Q: The target is an integron protein from Erythrobacteraceae: MLASVWALALMAGPTTEAVPGNVPMVGRDGPEADACGGIGRVSGLYSPTGEAFLSVREEHDEYARETDRLPQGTLVWLCDAVEEWQGIVYASGEFQELGDCRVSSPVAVPEPYSGPCKSGWVLARNLQLVGG

The starting antibody Fv, with chains H: and L: each numbered sequentially, is: VH: EVQLLESGGGLVQPGGSLRLSCAASGFTRSELRESWVRQAPGKGLEWVSAIQLLSEKIYYADSVKGRFTISRDNSKNTLYLQMNSLRAEDTAVYYCAKNTNRREYWGQGTLVTVSS VL: DIQMTQSPSSLSASVGDRVTITCRASQSVSGLLNWYQQKPGKAPKLLIYATSILASGVPSRFSGSGSGTDFTLTISSLQPEDFATYYCQQVYNDESWTFGQGTKVEIK

Modelled complex:
């Protein structure tokens, strides 16, 4: 029923998010928690040539466009989660320490990330919780 | 209200075994890491073992590798530490800790005494 | 293993004093440094993570700073409930999350 995508979609509410450019949400833990809940490190990458990376994708889907590549050891903010995917926020640059991405304080309501850092989706299995 | 309760401590001879339990209640499905930390009498804190729930990876301190095993029973929401080949230097209060997306929670500890 | 060395091992202070505790790592820990407070007979309580971020419910008189290998916990105006032992911990190394040896803060 293609007409179920209503101009008034508020009446039927889709069961699947089909919005392009699915920016990770911050603040899902409420207005008394930090906007992002933890700090992850990229881990468990394997490469026989020694050049391993974790793909960052624009959506929580293995077929989504790759927007970045993170080397082993990269620090990221853990902000959102959908099934096996983590929505992350991270500073630009390859070996930077964890940057000020304005996610270590609360937001009033959950919102898509709009701060100064990059964001995207990675497989949760390649992250290790190291803070928060 | 989140609560953690350790149990299973006691007196044991060197070479013996104990299994510690950490029962959790009041958690809303946001746990990210579960850990064991010990403290010998009058001494500082020593990290022992952890499970990273996202990656399902398990880590041990060098001092306990091959002797201790961390595990969990999801149906009982209980973390375990199986301690084998116990030594006098394993004598300590053992704490469990759990990290959520907001907080780190600790139990009250259970005493393990390894003595002839 | 990354060795964590705290200084001083103990100190005496009065209510209202500014207290500073330092922690040195044997190698860079990329800011993945926690501070804990522990009172006798109690479990540790997380004060600060990622060098400077206050854990939920921690009073603003606590602050953390530092980078690389050198880190500082500061209590701007010591209160009666702050007499405790303080520990730093690095969480940089996946295989070993080592604590410092502790700093006992005692009433003068």
């Amino acid at each position: 029923m293609l007409a179920s995508v209503w101009a008034l979609a508020l009446m039927a509410g889709p069961t699947t998010e089909a919005v392009p450019g699915n920016v990770p949400m911050v603040g899902r833990d409420g207005p008394e928690a930090d906007a992002c809940g933890g700090i992850g490190r990229v881990s468990g990458l394997y490469s026989p040539t020694g050049e391993a990376f974790l793909s960052v994708r624009e959506e929580h889907d293995e077929y989504a466009r790759e927007t970045d590549r993170l080397p082993q050891g990269t620090l990221v903010w853990l902000c959102d989660a959908v099934e096996e995917w983590q929505g992350i926020v991270y500073a630009s640059g390859e070996f930077q320490e964890l940057g000020d991405c304005r996610v270590s304080s609360p937001v009033a309501v959950p919102e898509p990330y709009s701060g100064p850092c990059k964001s995207g989706w990675v497989l949760a299995r390649n992250l290790q919780l190291v803070g928060g | 209200e989140v609560q953690l309760l350790e149990s299973g401590g006691g007196l044991v001879q060197p070479g013996g075994s104990l299994r510690l339990s950490c029962a959790a209640s009041g958690f809303t499905r946001s746990e990210l890491r579960e850990s064991w930390v010990r403290q010998a009498p009058g001494k500082g804190l020593e990290w022992v073992s952890a499970i990273q729930l996202l990656s399902e990876k398990i880590y041990y301190a060098d001092s306990v590798k091959g002797r201790f095993t961390i595990s969990r029973d999801n149906s009982k929401n209980t973390l375990y530490l199986q301690m084998n080949s116990l030594r006098a230097e394993d004598t300590a209060v053992y704490y469990c800790a759990k990290n959520t997306n907001r907080r780190e929670y600790w139990g009250q500890g259970t005493l393990v005494t390894v003595s002839s | 293993d990354i060795q964590m060395t705290q200084s001083p091992s103990s100190l005496s202070a009065s209510v209202g004093d500014r207290v500073t505790i330092t922690c040195r790592a044997s190698q860079s820990v990329s800011g993945l440094l926690n501070w804990y407070q522990q009172k006798p007979g109690k479990a540790p309580k997380l004060l600060i993570y990622a060098t400077s971020i206050l854990a939920s419910g921690v009073p603003s008189r606590f602050s953390g700073s530092g980078s690389g290998t050198d880190f500082t916990l500061t209590i701007s105006s010591l209160q009666p409930e702050d007499f405790a032992t303080y520990y730093c911990q690095q969480v940089y190394n996946d295989e070993s999350w080592t604590f410092g040896q502790g700093t006992k803060v005692e009433i003068k």

A: Every structure and binding outcome here comes from computation, not from experiment.

Q: The first step is H:Q52->N + L:D94->P. H:Q52 rests against target Q128 and hydrogen-bonds to the L129 backbone, while L:D94 touches Q128 and forms a salt bridge with R41. What happens to binding?

A: Predicted binding deteriorates sharply, and no reliable pose emerges. The shorter asparagine may not reach the backbone, and proline cannot form the salt bridge, but this step cannot separate the effects. The starting design remains the parent.

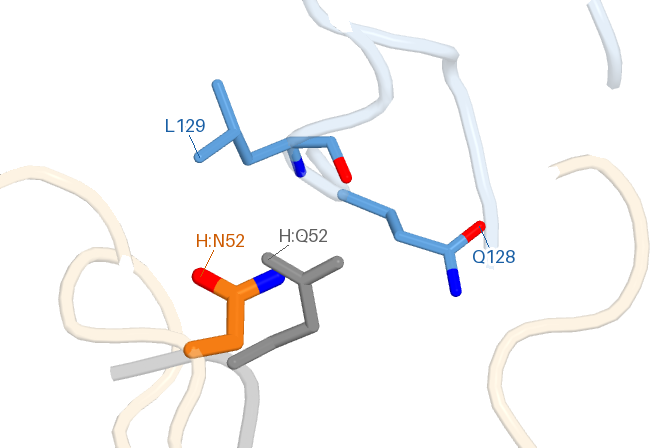
H:Q52->N beside Q128 and L129, with the old side chain gray, the new one orange and target residues blue. These views use one predicted model apiece and draw its polar contacts as dashes; only those that persist from model to model count as bonds in the text.

Q: In CDR-H2, H:S55 lies against R125, and in CDR-L2, L:A50 grazes I39. Does binding go down with H:S55->F + L:A50->I?

A: Yes, it is predicted to go down. H:F55 meets A124, L127, Q128 and L129, and L:I50 leans on I39, but the pose shifts and H:N99 loses its hydrogen bond to the G132 backbone. The added bulk may push the binder out of register.

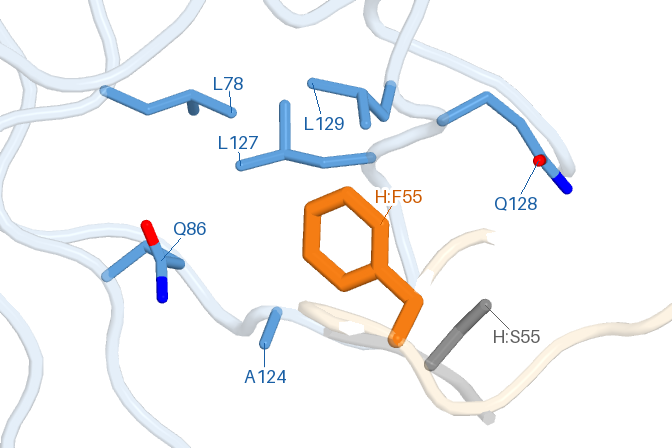
H:S55->F with L78, Q86, A124 and L127 to L129.

Q: H:Y59, also in CDR-H2, only brushes Q128. Is H:Y59->A beneficial, detrimental or neutral?

A: Detrimental, by prediction, and the pose becomes uncertain. So light a contact hardly explains that, though the ring may support neighboring binder residues.

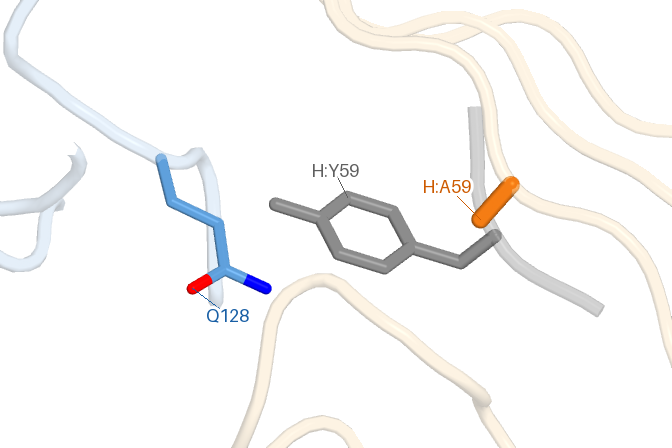
H:Y59->A near Q128.

Q: L:D94, in CDR-L3, pairs with R41 and touches Q128. With L:D94->P alone, is the variant tighter or looser than the parent?

A: Neither, as its modelled affinity is about the same, so the parent stays. Proline keeps the Q128 contact, and the salt bridge appears dispensable. That points to H:Q52->N, alone or in combination, as the trouble in the first step.

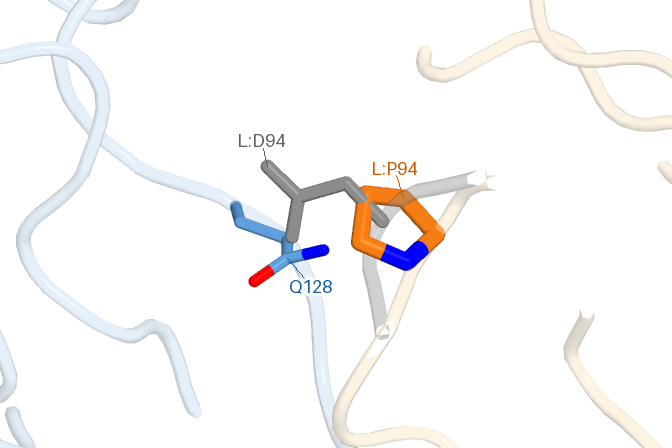
L:D94->P next to Q128.

Q: H:S55 sits against R125. Does H:S55->N improve binding?

A: Yes, the prediction improves, and this variant becomes the parent. H:N55 hydrogen-bonds to S43 and the L127 backbone, and touches R125 and L127. Elsewhere, H:L54 gains contact with L127 and H:R102 with G37, while L:D94 leaves Q128. The amide probably reaches polar partners that serine is too short for, without adding much bulk.

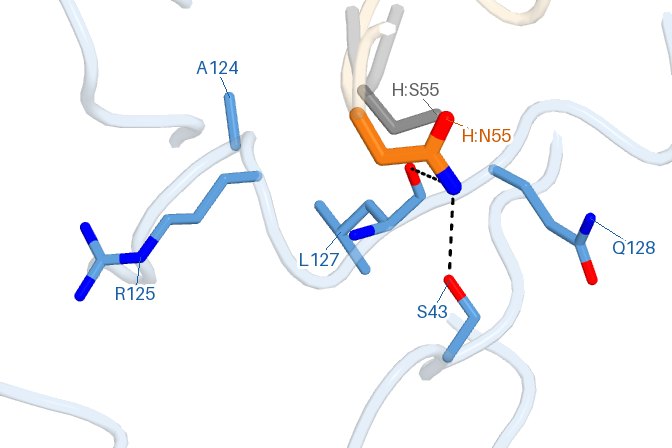
H:S55->N among S43, A124, R125, L127 and Q128.

Q: L:Y92, in CDR-L3, hydrogen-bonds to R41 through its own backbone. Should L:Y92->K bind worse than the parent?

A: No, it is expected to bind about as well, and the edit is not kept. Lysine makes the same bond, presumably because a main-chain interaction asks little of the side chain.

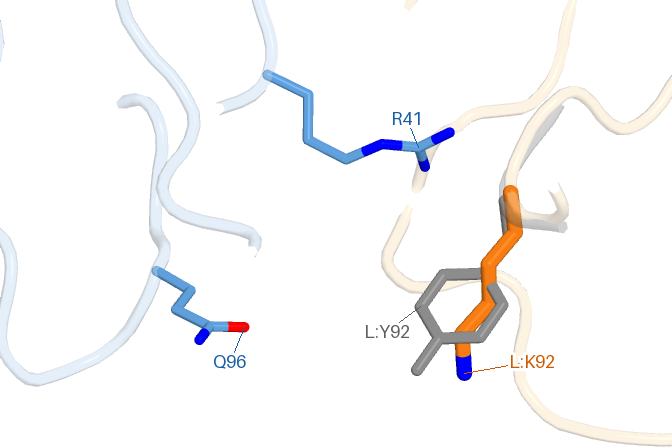
L:Y92->K with R41 and Q96.

Q: H:R29, in CDR-H1, forms a salt bridge with target D29. What does H:R29->L do to binding?

A: Binding probably stays level, so the parent is unchanged. Leucine finds no lasting contact with the target. The charge pair seems to contribute little, as is common when water competes for both partners.

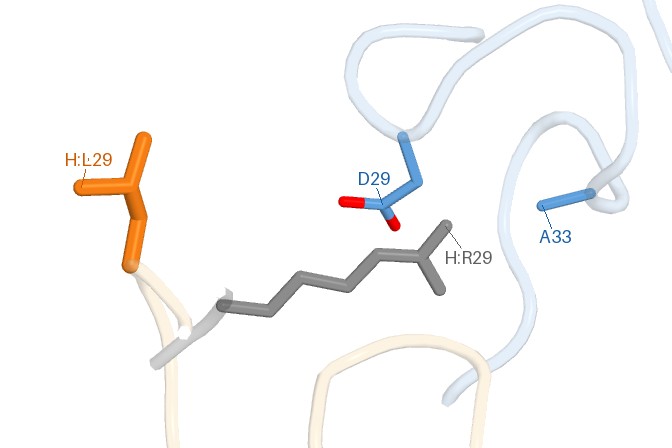
H:R29->L near target D29 and A33.

Q: L:L32, in CDR-L1, nestles against target L75 and V130. Does binding drop after L:L32->E?

A: Yes, the predicted drop is large, and the model no longer settles on a pose. L75 and V130 form a hydrophobic patch, where a carboxylate would probably shed water and get little in return.

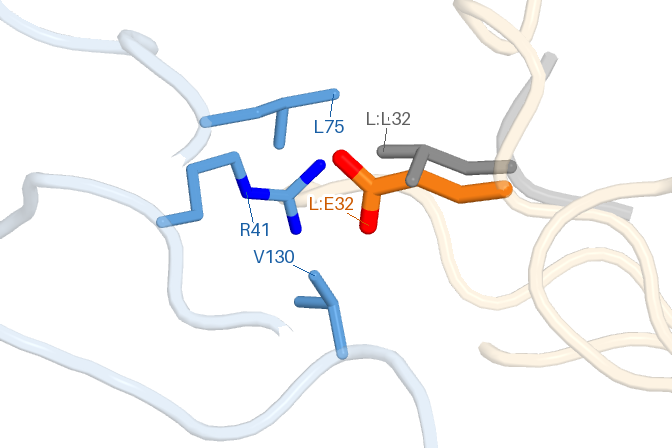
L:L32->E with R41, L75 and V130.

Q: In CDR-H3, H:N101 hydrogen-bonds to D29 and touches both it and G37. In CDR-L3, L:V91 contacts V130. Which label fits H:N101->S + L:V91->A: beneficial, detrimental or neutral?

A: Beneficial in the model, and both edits enter the parent. H:S101 keeps the bond to D29, while L:A91 just skims R41 and V130. H:N55 and L:D94 gain hydrogen bonds to Q128, and H:Y59 closes against it, although H:R102 loses G37 and its salt bridge with D34. Smaller side chains may let the binder settle around Q128, but neither edit can be credited alone.

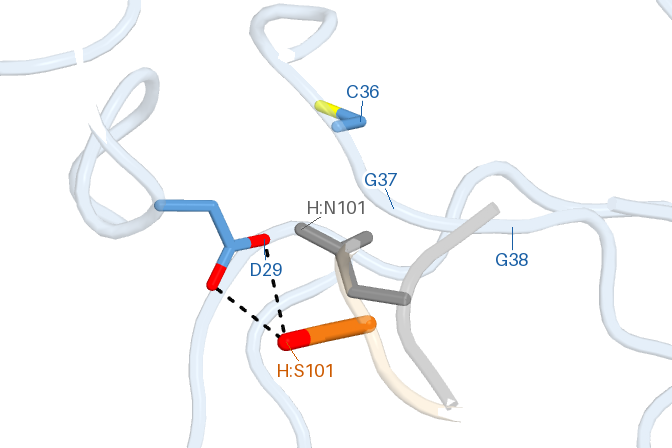
H:N101->S beside D29, C36, G37 and G38.

Q: H:N99, in CDR-H3, touches L129 and hydrogen-bonds to the backbone of G132, the last target residue shown. L:L54, in CDR-L2, grazes D34. Is H:N99->M + L:L54->K tighter or looser?

A: Much looser, by prediction. Methionine touches L129 and G132 without the hydrogen bond, and L:K54 makes no stable contact. The bonds from H:R33 to the L129 backbone and H:N55 to S43 also go, as does the contact of H:L54 with A124. Replacing the compact amide is a plausible cause, though it is not isolated.

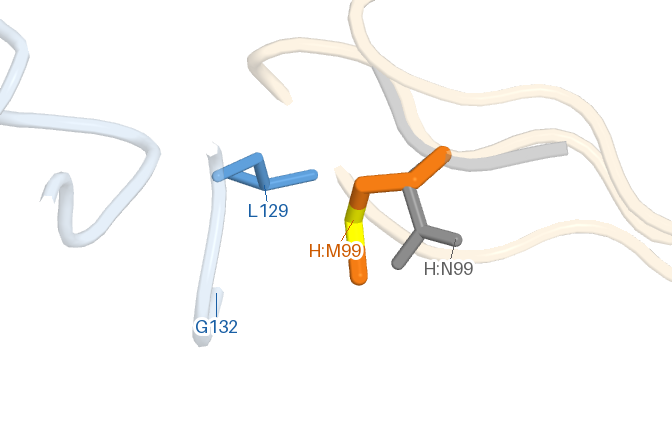
H:N99->M by L129 and G132.

Q: H:N55 hydrogen-bonds to S43, Q128 and the L127 backbone and touches R125, while H:N99 holds L129 and G132. Does H:N55->E + H:N99->R improve binding?

A: No, computed binding is far worse. H:E55 only rests on Q128. H:R99 bonds to the G37 and G132 backbones, and the light chain gains contacts with G131 and D34, but H:R33 loses its bond to L129, H:Q52 leaves Q128 and H:L54 leaves A124. The longer, charged side chains seem to pull the heavy chain off the target strand, at a cost the new bonds do not repay.

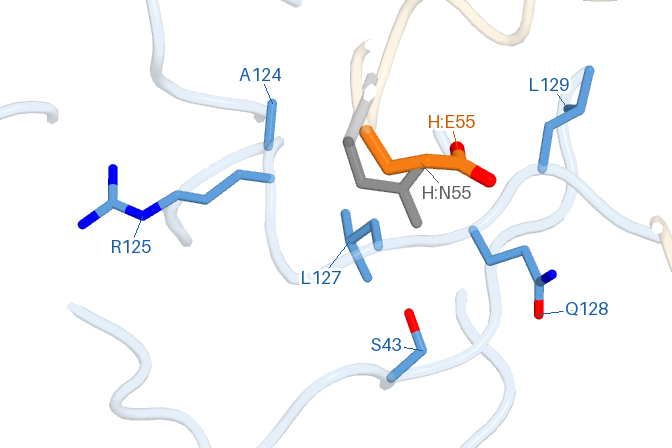
H:N55->E with S43, A124, R125 and L127 to L129.

Q: H:R33, in CDR-H1, lies against L129 and hydrogen-bonds to its backbone. The framework residue L:Y49 covers I39, G131 and G132. Should H:R33->H + L:Y49->F bind worse?

A: Yes, it is expected to bind worse than the parent. Phenylalanine keeps the tyrosine's contacts, whereas histidine touches L129 without bonding to it. H:N55 loses its bond to Q128, and H:Y59 its contact there. Histidine's shorter reach is the likelier cause, though the missing tyrosine hydroxyl could matter too.

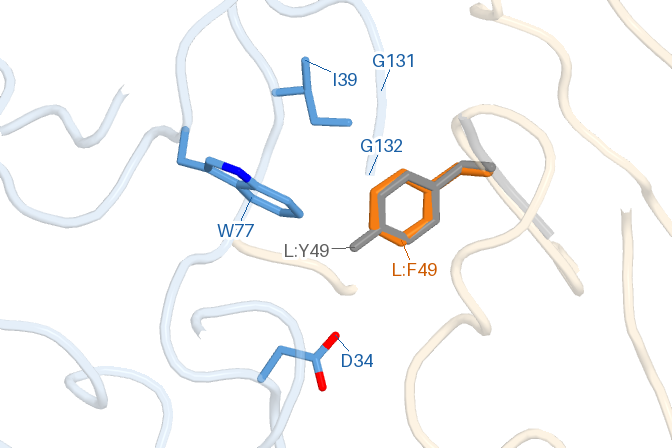
L:Y49->F with D34, I39, W77, G131 and G132.

Q: H:L54, in CDR-H2, fits against Q86, A124 and L127, and the L:Y92 backbone bonds to R41. What happens with H:L54->Y + L:Y92->K?

A: Predicted binding deteriorates greatly, with no dependable pose. L:Y92->K alone is neutral in an earlier parent, so suspicion falls on H:L54->Y. Tyrosine may be too large for the space leucine fills.

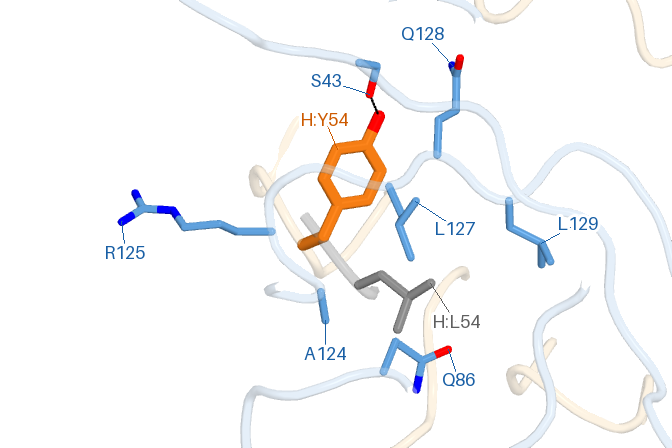
H:L54->Y among S43, Q86, A124, R125 and L127 to L129.

Q: L:L32 contacts L75 and V130, and L:Y49 spans I39, G131 and G132. Does binding fall with L:L32->F + L:Y49->A?

A: Yes, it falls steeply in the prediction. L:F32 keeps L75 and V130 and adds R41, but L:A49 scarcely reaches G131. The pose moves, with H:R33 gaining bonds to the G131 and G132 backbones and H:T100 to that of G37, while CDR-H2 loses contacts with S43, A124 and Q128. Removing a ring that lies over the glycines may unseat the binder, and the bulkier L:F32 may contribute.

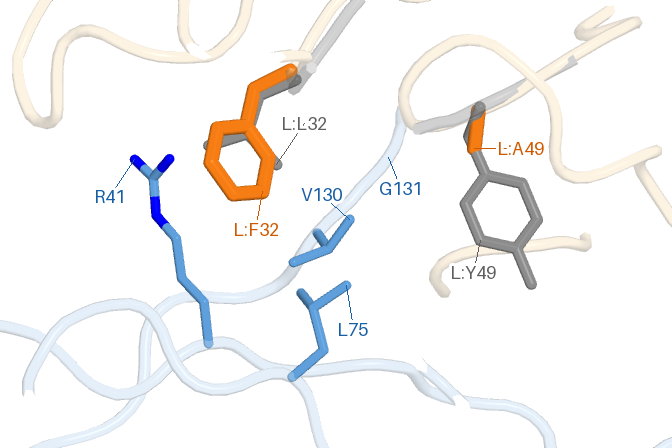
L:L32->F + L:Y49->A with R41, L75, V130 and G131.

Q: H:R29 now touches target D29, with a salt bridge and a hydrogen bond to its backbone. L:S30, in CDR-L1, has no persistent contact. Is H:R29->F + L:S30->E beneficial, detrimental or neutral?

A: Beneficial, as predicted, and this pair is carried into the parent. H:F29 lies against D29, and L:E30 stays clear of the target. H:L54 gains L78 and L:L46 gains G132, which hints at a snugger fit overall. The contacts do not reveal which edit is responsible.

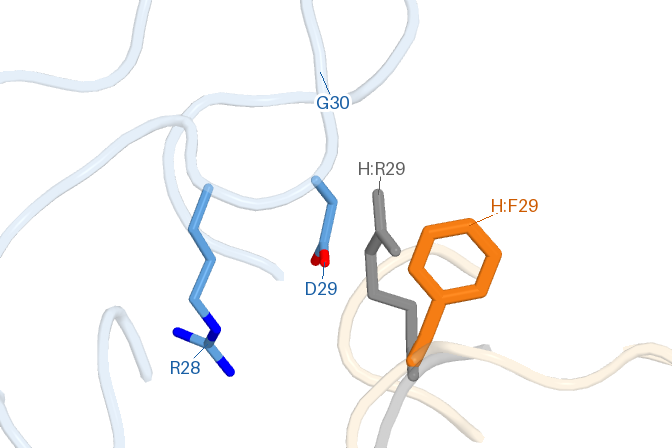
H:R29->F beside target R28, D29 and G30.

Q: H:F29 rests on D29, and H:N99 touches L129 and bonds to the G132 backbone. Is H:F29->S + H:N99->F tighter or looser than the parent?

A: Far looser in the model. Serine loses D29, and H:F99 touches L129 but cannot make the bond to G132. H:Q52 gains packing on L129 and L:S56 a bond to D34, but H:L54 loses Q86, H:N55 its bond to Q128, and H:R102 its contact with A33. Every variant replacing H:N99 fares badly, suggesting that asparagine's size and polarity both matter, although each carries another edit.

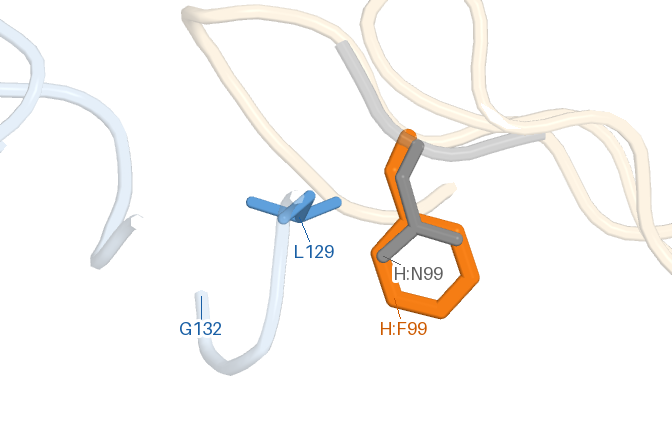
H:N99->F next to L129 and G132.

Q: Which design is best overall?

A: The one carrying H:R29->F + H:S55->N + H:N101->S + L:S30->E + L:V91->A. It is predicted to bind far better than the start, with a confidently modelled interface.

Its sequence is: VH: EVQLLESGGGLVQPGGSLRLSCAASGFTFSELRESWVRQAPGKGLEWVSAIQLLNEKIYYADSVKGRFTISRDNSKNTLYLQMNSLRAEDTAVYYCAKNTSRREYWGQGTLVTVSS VL: DIQMTQSPSSLSASVGDRVTITCRASQSVEGLLNWYQQKPGKAPKLLIYATSILASGVPSRFSGSGSGTDFTLTISSLQPEDFATYYCQQAYNDESWTFGQGTKVEIK

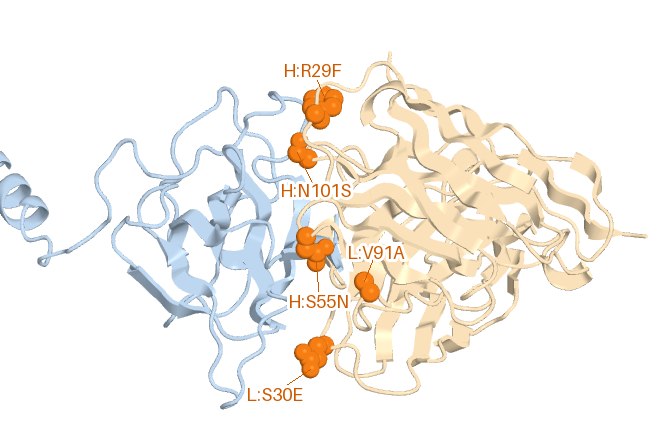
The final complex, with the target pale blue, the binder pale orange and side chains that differ from the start as orange spheres.

Q: What does this target want from a binder?

A: The predictions favor a close grip on the target stretch from L127 to G132. That means polar side chains of the right length to bond with its backbone: H:R33 and H:Q52 at L129, and H:N99 at G132. They also favor a compact amide at H:55 for S43 and Q128, and tyrosine at H:59 beside Q128.

Hydrophobic support comes from leucine at H:54 against L78, Q86, A124 and L127, leucine at L:32 against L75 and V130, and an aromatic ring at L:49 over I39, G131 and G132. Small residues at H:101 and L:91 are favored as a pair, as are H:F29 and L:E30. The side chain at L:92 and the salt bridges from H:29 and L:94 appear negotiable.

The predictions disfavor a negative charge at L:32 and removing the H:59 ring. Less certainly, since the evidence comes from paired edits, they disfavor large side chains at H:54, H:55 and H:99, shorter ones at H:33 and H:52, and losing the L:49 ring.